# Side-chain changes in a minibinder against a bacterial PIN-domain toxin

The target was the PIN-domain toxin of a bacterial toxin-antitoxin system.

Target sequence: MIDLVLDANVALDWFLPSEVGIAYSAPLADAVSKGQVRFHVPLHFDVEVCGQLVKTHRRKPEPYSKKWLDTCLDTLDVLPVDTHAIGVNFKVLGDLASAYGLTVYDVPYFHLARMLGIPIASRDRGIIAACKSWNMVHWQPSV

Starting minibinder sequence: MRRRRFKGVMYFEPEDLEYLIELAKDLLKMMLNDKGVKVEDIDEIEVEVEVDENGFYVITVYIYAYVDDDLEIEANKGSYEFEDEDEEE

Predicted complex (target, then binder):
Amino acid sequence: MIDLVLDANVALDWFLPSEVGIAYSAPLADAVSKGQVRFHVPLHFDVEVCGQLVKTHRRKPEPYSKKWLDTCLDTLDVLPVDTHAIGVNFKVLGDLASAYGLTVYDVPYFHLARMLGIPIASRDRGIIAACKSWNMVHWQPSV
Amino acid sequence: MRRRRFKGVMYFEPEDLEYLIELAKDLLKMMLNDKGVKVEDIDEIEVEVEVDENGFYVITVYIYAYVDDDLEIEANKGSYEFEDEDEEE
């Protein structure tokens, strides 16, 4: 059992796959199905992932049908996820964005990984660079 | 315990099919685990692949597993279908 912070882009890869996203994110689905992983996310993870899926359905209801959307959302509801409130005010959030070199939207994911001392699963280049700068583990699929 | 069949249908844009098949299996296993069906109780997995009118891979996964007789699993909830073995497609 390992604990990971889960970036929205990894969860989205399971439903909107790309060649690069599948290679990185599909092994995590396998690990979850075997009870080997538990995820940790900030509060806005649900809105971010669900919002992107709903937007995709609305913009292109063919081929991204309501049936497709319901399947995605039903699957997300069963992920082994702990949701964390990051107790920071607006000034602290902005200062962290500067310190980490991240967008404000990415800060809660990276900051959570730092606070918990656990790896982060993400394909975001900013988060990957921040992991190097702050000596945090960027989760990699096994070879 | 009784042997039951669980059906999941997943939709993907065309990518590496081998990866997508394994992903579809894993997604259904996650759903079953949430419903109390353990991975070690899975007996058989069957997969069917079609391409729909929009060019999507439509991957149907059938998982056969042993389940306690008194375990209630809601059939046809949402995008997943759960059937007794005696009621095949």
């Amino acid at each position: 059992m390992i604990d990971l912070v889960l970036d929205a882009n990894v969860a989205l890869d399971w439903f909107l796959p790309s060649e690069v996203g599948i290679a990185y994110s599909a092994p995590l689905a396998d690990a979850v199905s075997k009870g080997q992983v538990r995820f940790h996310v900030p509060l806005h993870f649900d809105v971010e992932v669900c919002g992107q899926l709903v937007k995709t359905h609305r913009r292109k209801p063919e081929p991204y049908s309501k049936k497709w959307l319901d399947t995605c959302l039903d699957t997300l509801d069963v992920l082994p996820v702990d949701t964390h409130a990051i107790g920071v005010n607006f000034k602290v959030l902005g200062d962290l964005a500067s310190a980490y070199g991240l967008t404000v939207y990415d800060v809660p994911y990276f900051h959570l990984a730092r606070m918990l001392g656990i790896p982060i699963a993400s394909r975001d280049r900013g988060i990957i660079a921040a992991c190097k700068s702050w000596n945090m583990v960027h989760w990699q699929p096994s070879v | 315990m009784r042997r039951r069949r669980f059906k999941g249908v997943m939709y993907f844009e065309p990518e590496d099919l081998e990866y997508l098949i394994e992903l579809a299996k894993d997604l259904l296993k996650m759903m079953l685990n949430d419903k109390g069906v353990k991975v070690e109780d899975i007996d058989e997995i069957e997969v069917e692949v079609e391409v729909d009118e929009n060019g999507f891979y439509v991957i149907t996964v059938y998982i056969y597993a042993y389940v306690d007789d008194d375990l209630e699993i809601e059939a046809n909830k949402g995008s997943y279908e759960f059937e007794d073995e005696d009621e095949e497609e």

All structures, and all verdicts on whether a change strengthened, weakened or maintained binding, were computed rather than measured.

## The first helix and the segment before it

The first variant was Phe12Asp/Leu27Tyr/Val39Gln. In the starting binder, Phe12 lay against target Pro17, Leu27 met target Thr75, and Val39 grazed target Ser33. The variant ranked far worse, leaving the starting design as the incumbent. No reliable binding pose emerged. A charge beside proline or a bulkier ring on the helix may have been responsible, but neither was tested alone.

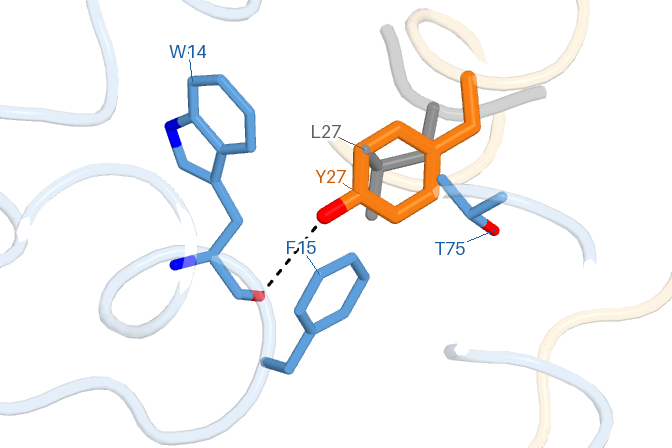
Leu27Tyr beside target Trp14, Phe15 and Thr75, with the old side chain in gray, the new one in orange and target residues in blue. Each close-up shows one of several predicted models, with close polar atoms joined by dashes; a bond that most other predictions lack is treated as absent in the text.

Glu13Gln altered a loop residue that leaned on target Tyr64 and hydrogen-bonded to it. This variant was predicted to bind more tightly and became the incumbent. Glutamine kept the hydrogen bond, though not the packing, suggesting that the bond needed no charge and that a neutral side chain suited this spot better.

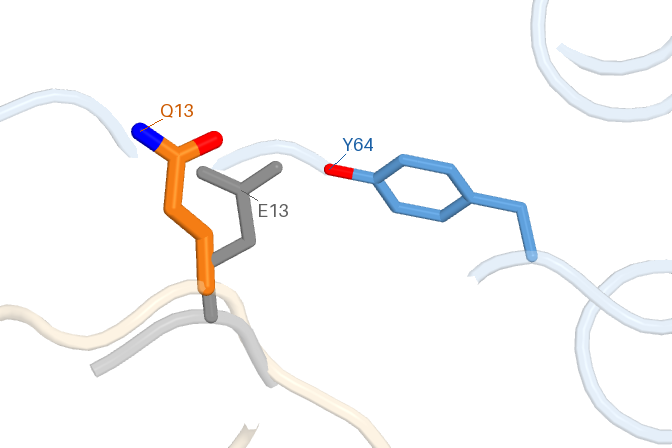
Glu13Gln beside target Tyr64.

Val9Ser/Leu23Trp changed a first-strand valine in marginal contact with target Thr71 and a helix leucine resting on target Trp14. The pair was predicted to destabilize the complex greatly and was dropped. The binder could not be placed with confidence, possibly because the large indole did not fit the space leucine had occupied.

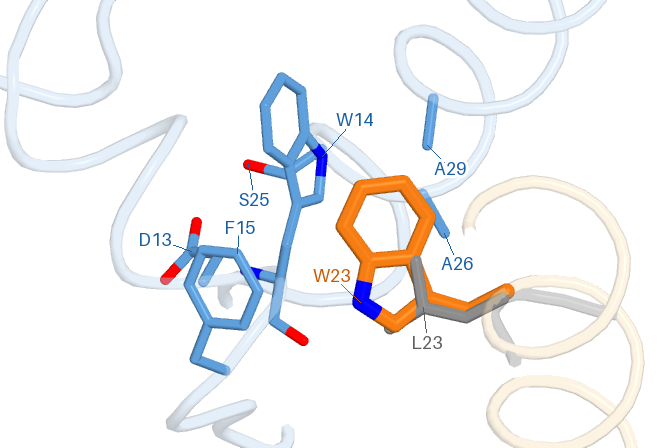
Leu23Trp, superimposed on the incumbent's pose, near target Asp13, Trp14, Phe15 and Ala26.

In Gln13Ser/Met31Leu, the residues replaced were the glutamine bonded to target Tyr64 and a helix methionine lying across target Asp74 and Val78. The variant ranked far below the incumbent and gave no dependable pose. Both new side chains were shorter, so either could have fallen short of its partners.

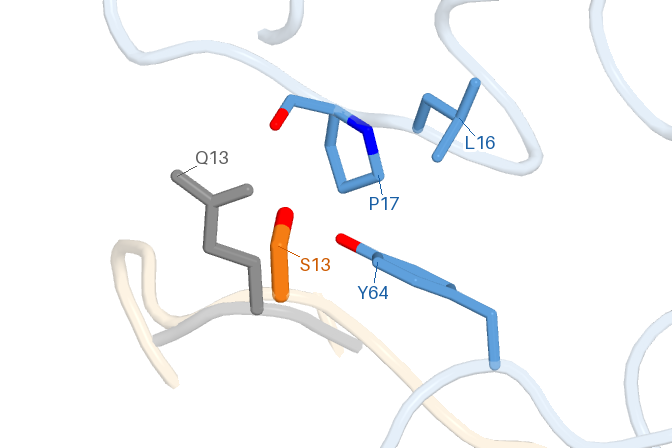
Gln13Ser, overlaid on the incumbent's pose, with target Leu16, Pro17 and Tyr64.

Asp26Asn neutralized a helix aspartate that touched target Ala29, Asp30 and Ser33. It had hydrogen-bonded to Ser33 and the Asp30 backbone, while sitting near the like charge of Asp30. Predicted binding was essentially unchanged, and the incumbent stayed. Asparagine still touched target Ala29 and Asp30 but made neither bond, so relief of repulsion may have been offset by lost hydrogen bonding.

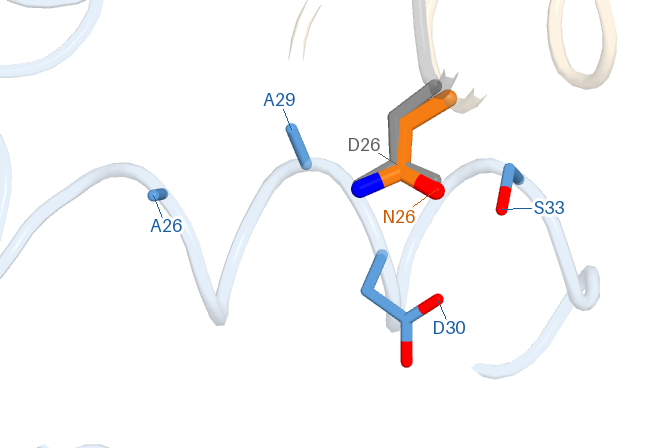
Asp26Asn facing target Ala26, Ala29, Asp30 and Ser33.

Phe12Leu removed the first-strand ring that rested on target Pro17. It ranked about level with the incumbent and was not adopted. Leucine preserved the proline contact, which suggested that a nonpolar side chain could serve here without being aromatic.

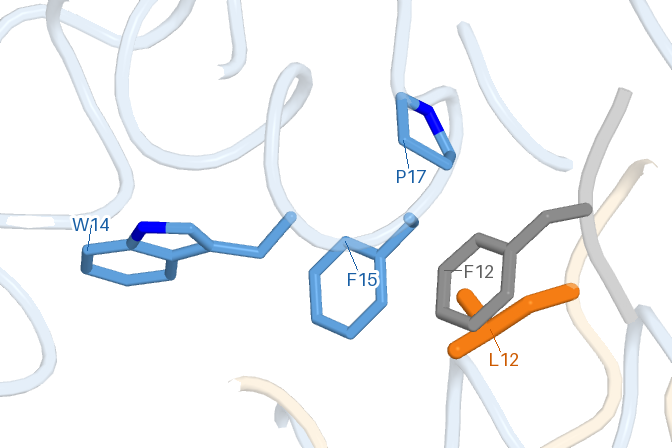
Phe12Leu near target Trp14, Phe15 and Pro17.

Asp26Ile placed a nonpolar residue where aspartate had bonded to target Ser33 and the Asp30 backbone. It was predicted neither to stabilize nor to destabilize the complex appreciably, and aspartate was retained. Like asparagine, isoleucine touched target Ala29 and Asp30, implying a position tolerant of quite different chemistry.

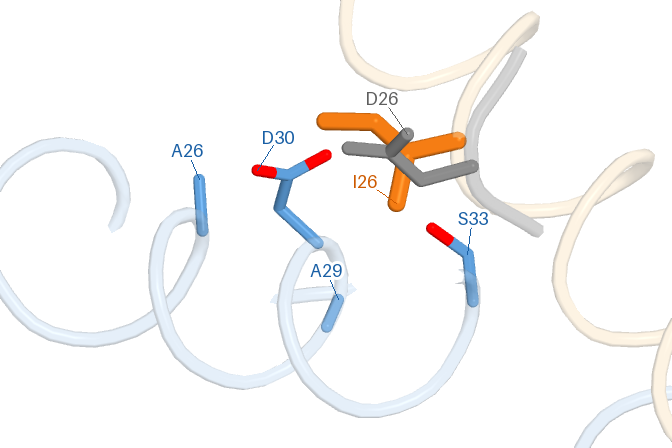
Asp26Ile opposite target Ala26, Ala29, Asp30 and Ser33.

## The helix's far end, the strands and the flanking loops

Tyr11Ile/Asn33Arg replaced a first-strand tyrosine lying on target Trp68 and a helix asparagine with no consistent target partner. The variant was predicted to bind far more tightly and took over as incumbent. Ile11 now met target Pro63, and Arg33 reached target Gly35. A β-branched residue may have suited the strand, and arginine's length may have extended the helix's reach, but the gain could not be assigned to either.

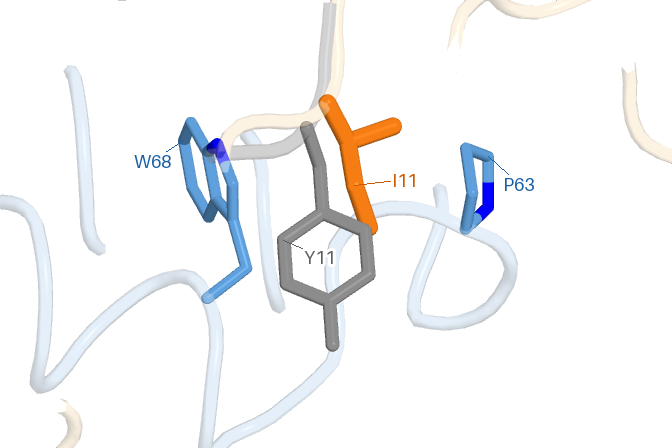
Tyr11Ile with target Pro63 and Trp68.

Leu23Asp/Asp34Pro changed the helix residues that contacted target Trp14 and Val78, respectively. It ranked far worse and was discarded, with no credible pose to inspect. Burying a carboxylate against tryptophan is costly, and proline can distort a helix, so both changes were plausible causes.

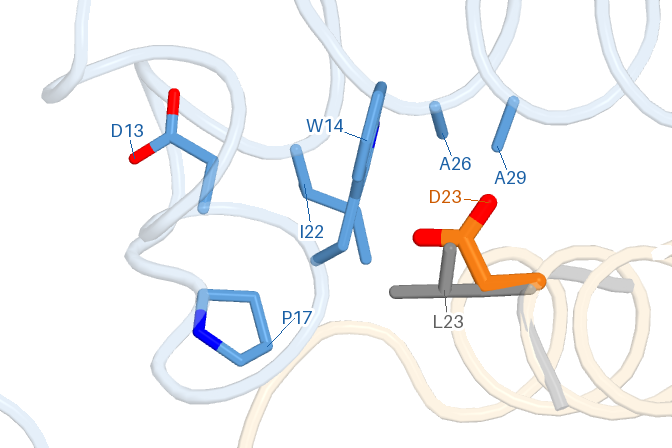
Leu23Asp, placed on the incumbent's pose, among target Asp13, Trp14, Pro17 and Ile22.

Glu15Leu/Met30Ile involved a loop glutamate that touched target Ser18 and bonded to the target's Glu19 backbone, and a helix methionine set against target Ala29, Val32 and Ser33. The pair was predicted to stabilize the complex and was carried forward. Leu15 lay along target Pro17, Ser18 and Glu19, while Ile30 kept methionine's partners. Trading an acid for nonpolar packing beside target Glu19 may have helped, although that change was not isolated.

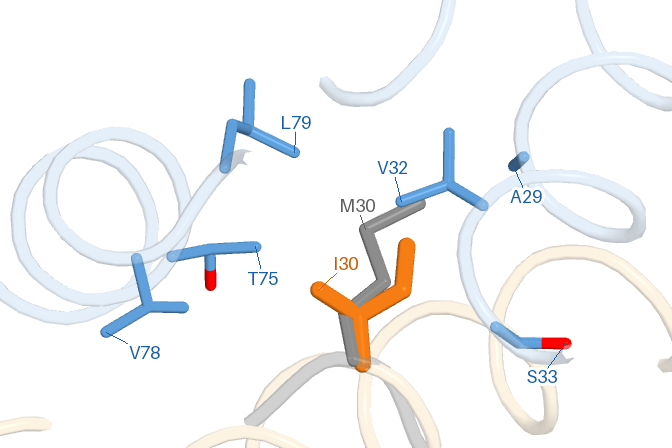
Met30Ile near target Ala29, Val32, Ser33 and Val78.

Next came Asp26Asn/Asp34Ala/Val39Asn. Binder Asp26 had contacted target Ala29 and Asp30, Asp34 had rested on target Val78, and loop residue Val39 had only brushed target Ser33. This variant ranked better and became the incumbent. Asn26 hydrogen-bonded to target Ser33, Asn39 bonded to that serine's backbone, and Ala34 kept the valine contact without a charge. Because Asp26Asn alone had been neutral in an earlier background, the benefit probably involved the other changes or the combination.

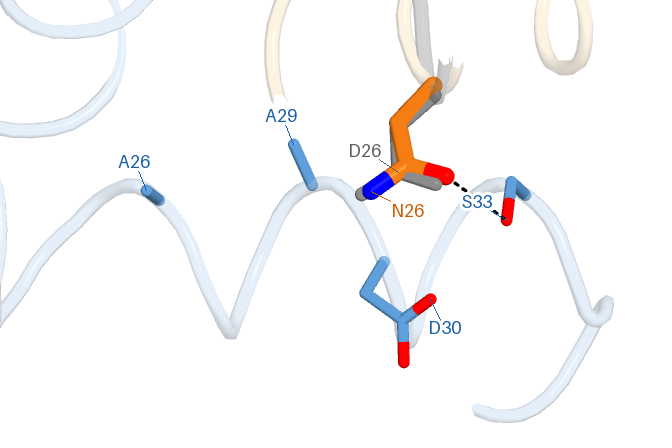
Asp26Asn, as part of the triple change, beside target Ala26, Ala29, Asp30 and Ser33.

Asn54Ser shortened a loop residue that had no persistent target contact in the incumbent. The ranking hardly moved, and the change was not kept. Serine likewise found no steady partner, which probably explained the indifference.

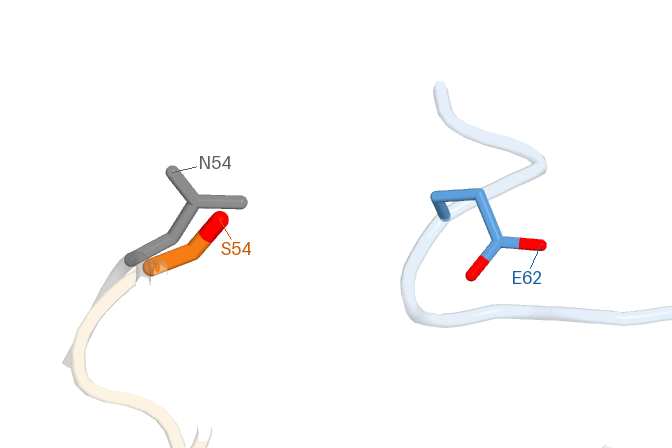
Asn54Ser with target Glu62.

Ile11Met/Asn26Ile exchanged the strand residue on target Pro63 and the helix residue bonded to target Ser33. Binding was predicted to stay about the same, so the incumbent remained. Met11 spread over target Pro63, Tyr64 and Trp68, while Ile26 touched target Ala29 and Asp30 but lost the serine bond. Both positions may have been permissive, or opposing effects may have cancelled.

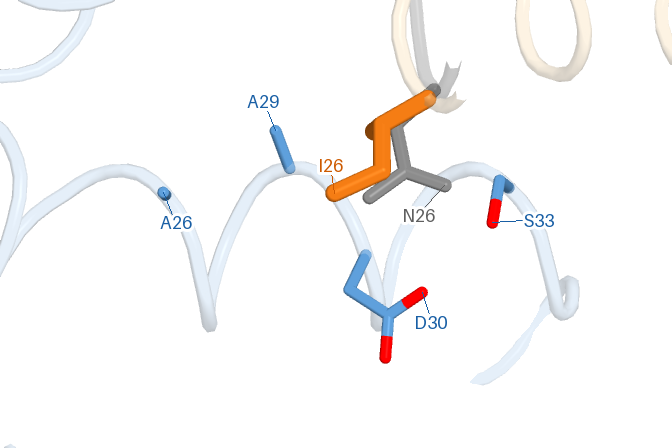
Asn26Ile alongside target Ala26, Ala29, Asp30 and Ser33.

Leu15Tyr/Ile30Met enlarged the loop residue lining target Pro17, Ser18 and Glu19, and restored methionine opposite target Ala29, Val32 and Ser33. The variant was predicted to bind much more weakly and was set aside. Tyr15 exchanged target Pro17 for Ile22, Met30 exchanged target Ser33 for Pro80, and binder Leu20 lost target Ile22. Since methionine had served in earlier incumbents, tyrosine seemed the likelier cause, though this remained unproven.

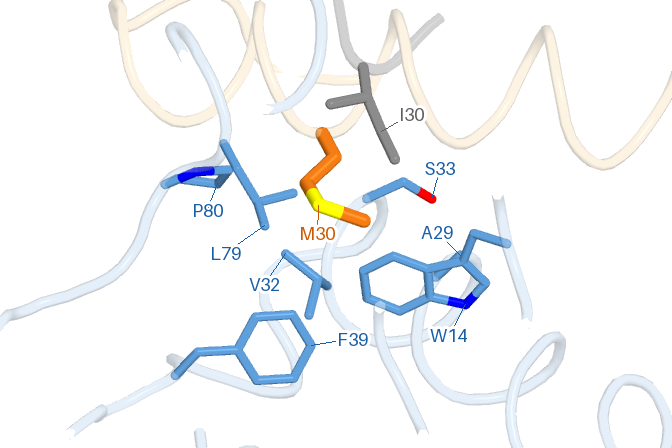
Ile30Met among target Trp14, Ala29, Val32, Ser33 and Pro80.

Leu15Tyr/Ala34Ile/Phe56Tyr combined the same loop change with changes to the alanine on target Val78 and a third-strand phenylalanine on target Lys60, Pro63 and Tyr64. It ranked far worse than the incumbent. Tyr15 and Ile34 kept their predecessors' partners, and Tyr56 hydrogen-bonded to target Lys60, so the local contacts did not explain the decline. Elsewhere, binder Asn76 lost target Asp74 and Ile30 lost target Ala29, perhaps because added bulk shifted the binder.

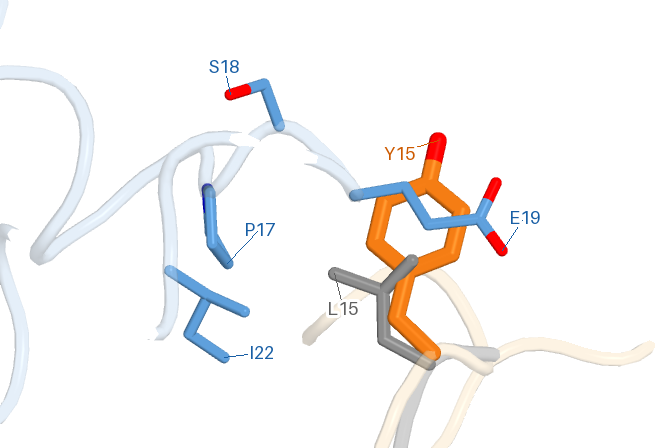
Leu15Tyr beside target Pro17, Ser18, Glu19 and Ile22.

Val9Ala/Leu23Phe/Phe56Leu altered the valine skimming target Thr71, the leucine on target Trp14, and the phenylalanine on target Lys60, Pro63 and Tyr64. Together the changes were predicted to destabilize the complex severely, and none was kept. Ala9 stayed peripheral and Leu56 lost target Lys60, while Phe23 met target Asp13, Trp14, Pro17, Ile22, Ser25, Ala26 and Ala29. Those wider contacts may have reflected crowding, although the loss of the ring at position 56 could also have mattered.

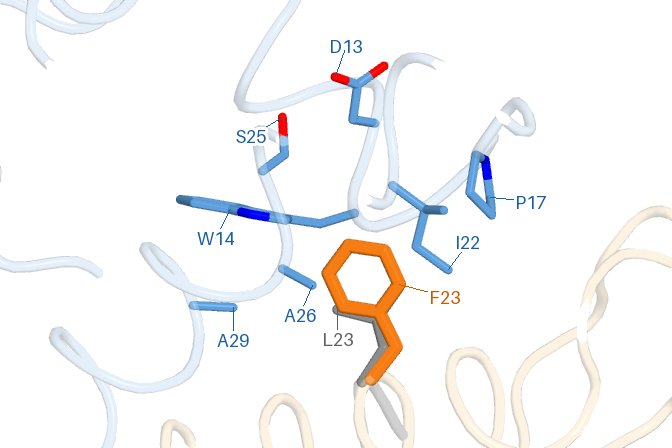
Leu23Phe among target Asp13, Trp14, Pro17, Ile22 and Ala26.

## The interface as a whole

The best design carried Tyr11Ile/Glu13Gln/Glu15Leu/Asp26Asn/Met30Ile/Asn33Arg/Asp34Ala/Val39Asn. It ranked far better than the starting binder, and its interface was modelled with confidence.

Final minibinder sequence: MRRRRFKGVMIFQPLDLEYLIELAKNLLKIMLRAKGVKNEDIDEIEVEVEVDENGFYVITVYIYAYVDDDLEIEANKGSYEFEDEDEEE

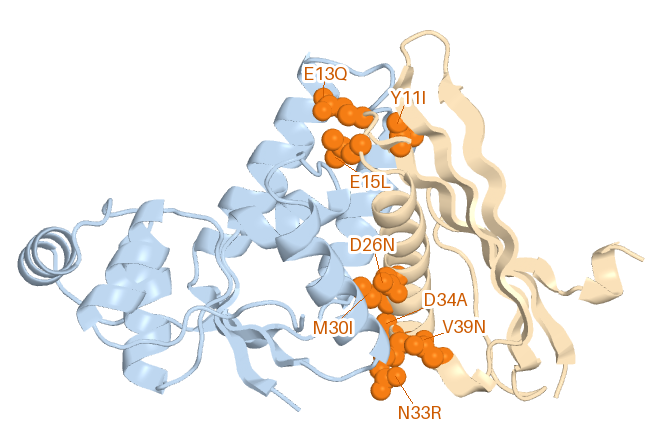
The final complex, with the target in pale blue, the binder in pale orange and side chains that differ from the start as orange spheres.

The predictions favored a largely nonpolar helix face. Binder Tyr19 and Leu20 covered target Ile22, Leu23 and Leu27 met target Trp14, Ile30 lay on target Ala29 and Val32, and Met31 and Ala34 touched target Val78. Around target Pro17, they accepted phenylalanine or leucine at binder position 12 and favored designs with leucine at 15. Target Pro63 was covered by binder Phe56 and by isoleucine or methionine at 11.

Among the polar positions, glutamine was preferred to glutamate at 13, the only gain traced to a single change. The favored combinations also placed binder Arg33 against target Gly35 and Asn39 at the backbone of target Ser33. Binder Asn76, Ser79 and Tyr80 hydrogen-bonded to target Asp74 or Thr75, and Glu81 formed a salt bridge with target Lys67, but these residues were never varied. Positions 26 and 54 tolerated the substitutions tried.

The predictions disfavored every variant with an aromatic or acidic residue at binder position 23, or with tyrosine at 15. Variants containing Asp12, Ser13, Tyr27, Leu31, Pro34 or a replacement for Phe56 also ranked far worse. All of these came with other changes, so they mark risks rather than established causes. Overall, the predictions favored medium-sized aliphatic side chains around target Trp14 and neutral residues in place of several interface acids, and they did not reward extra bulk merely for touching more of the target.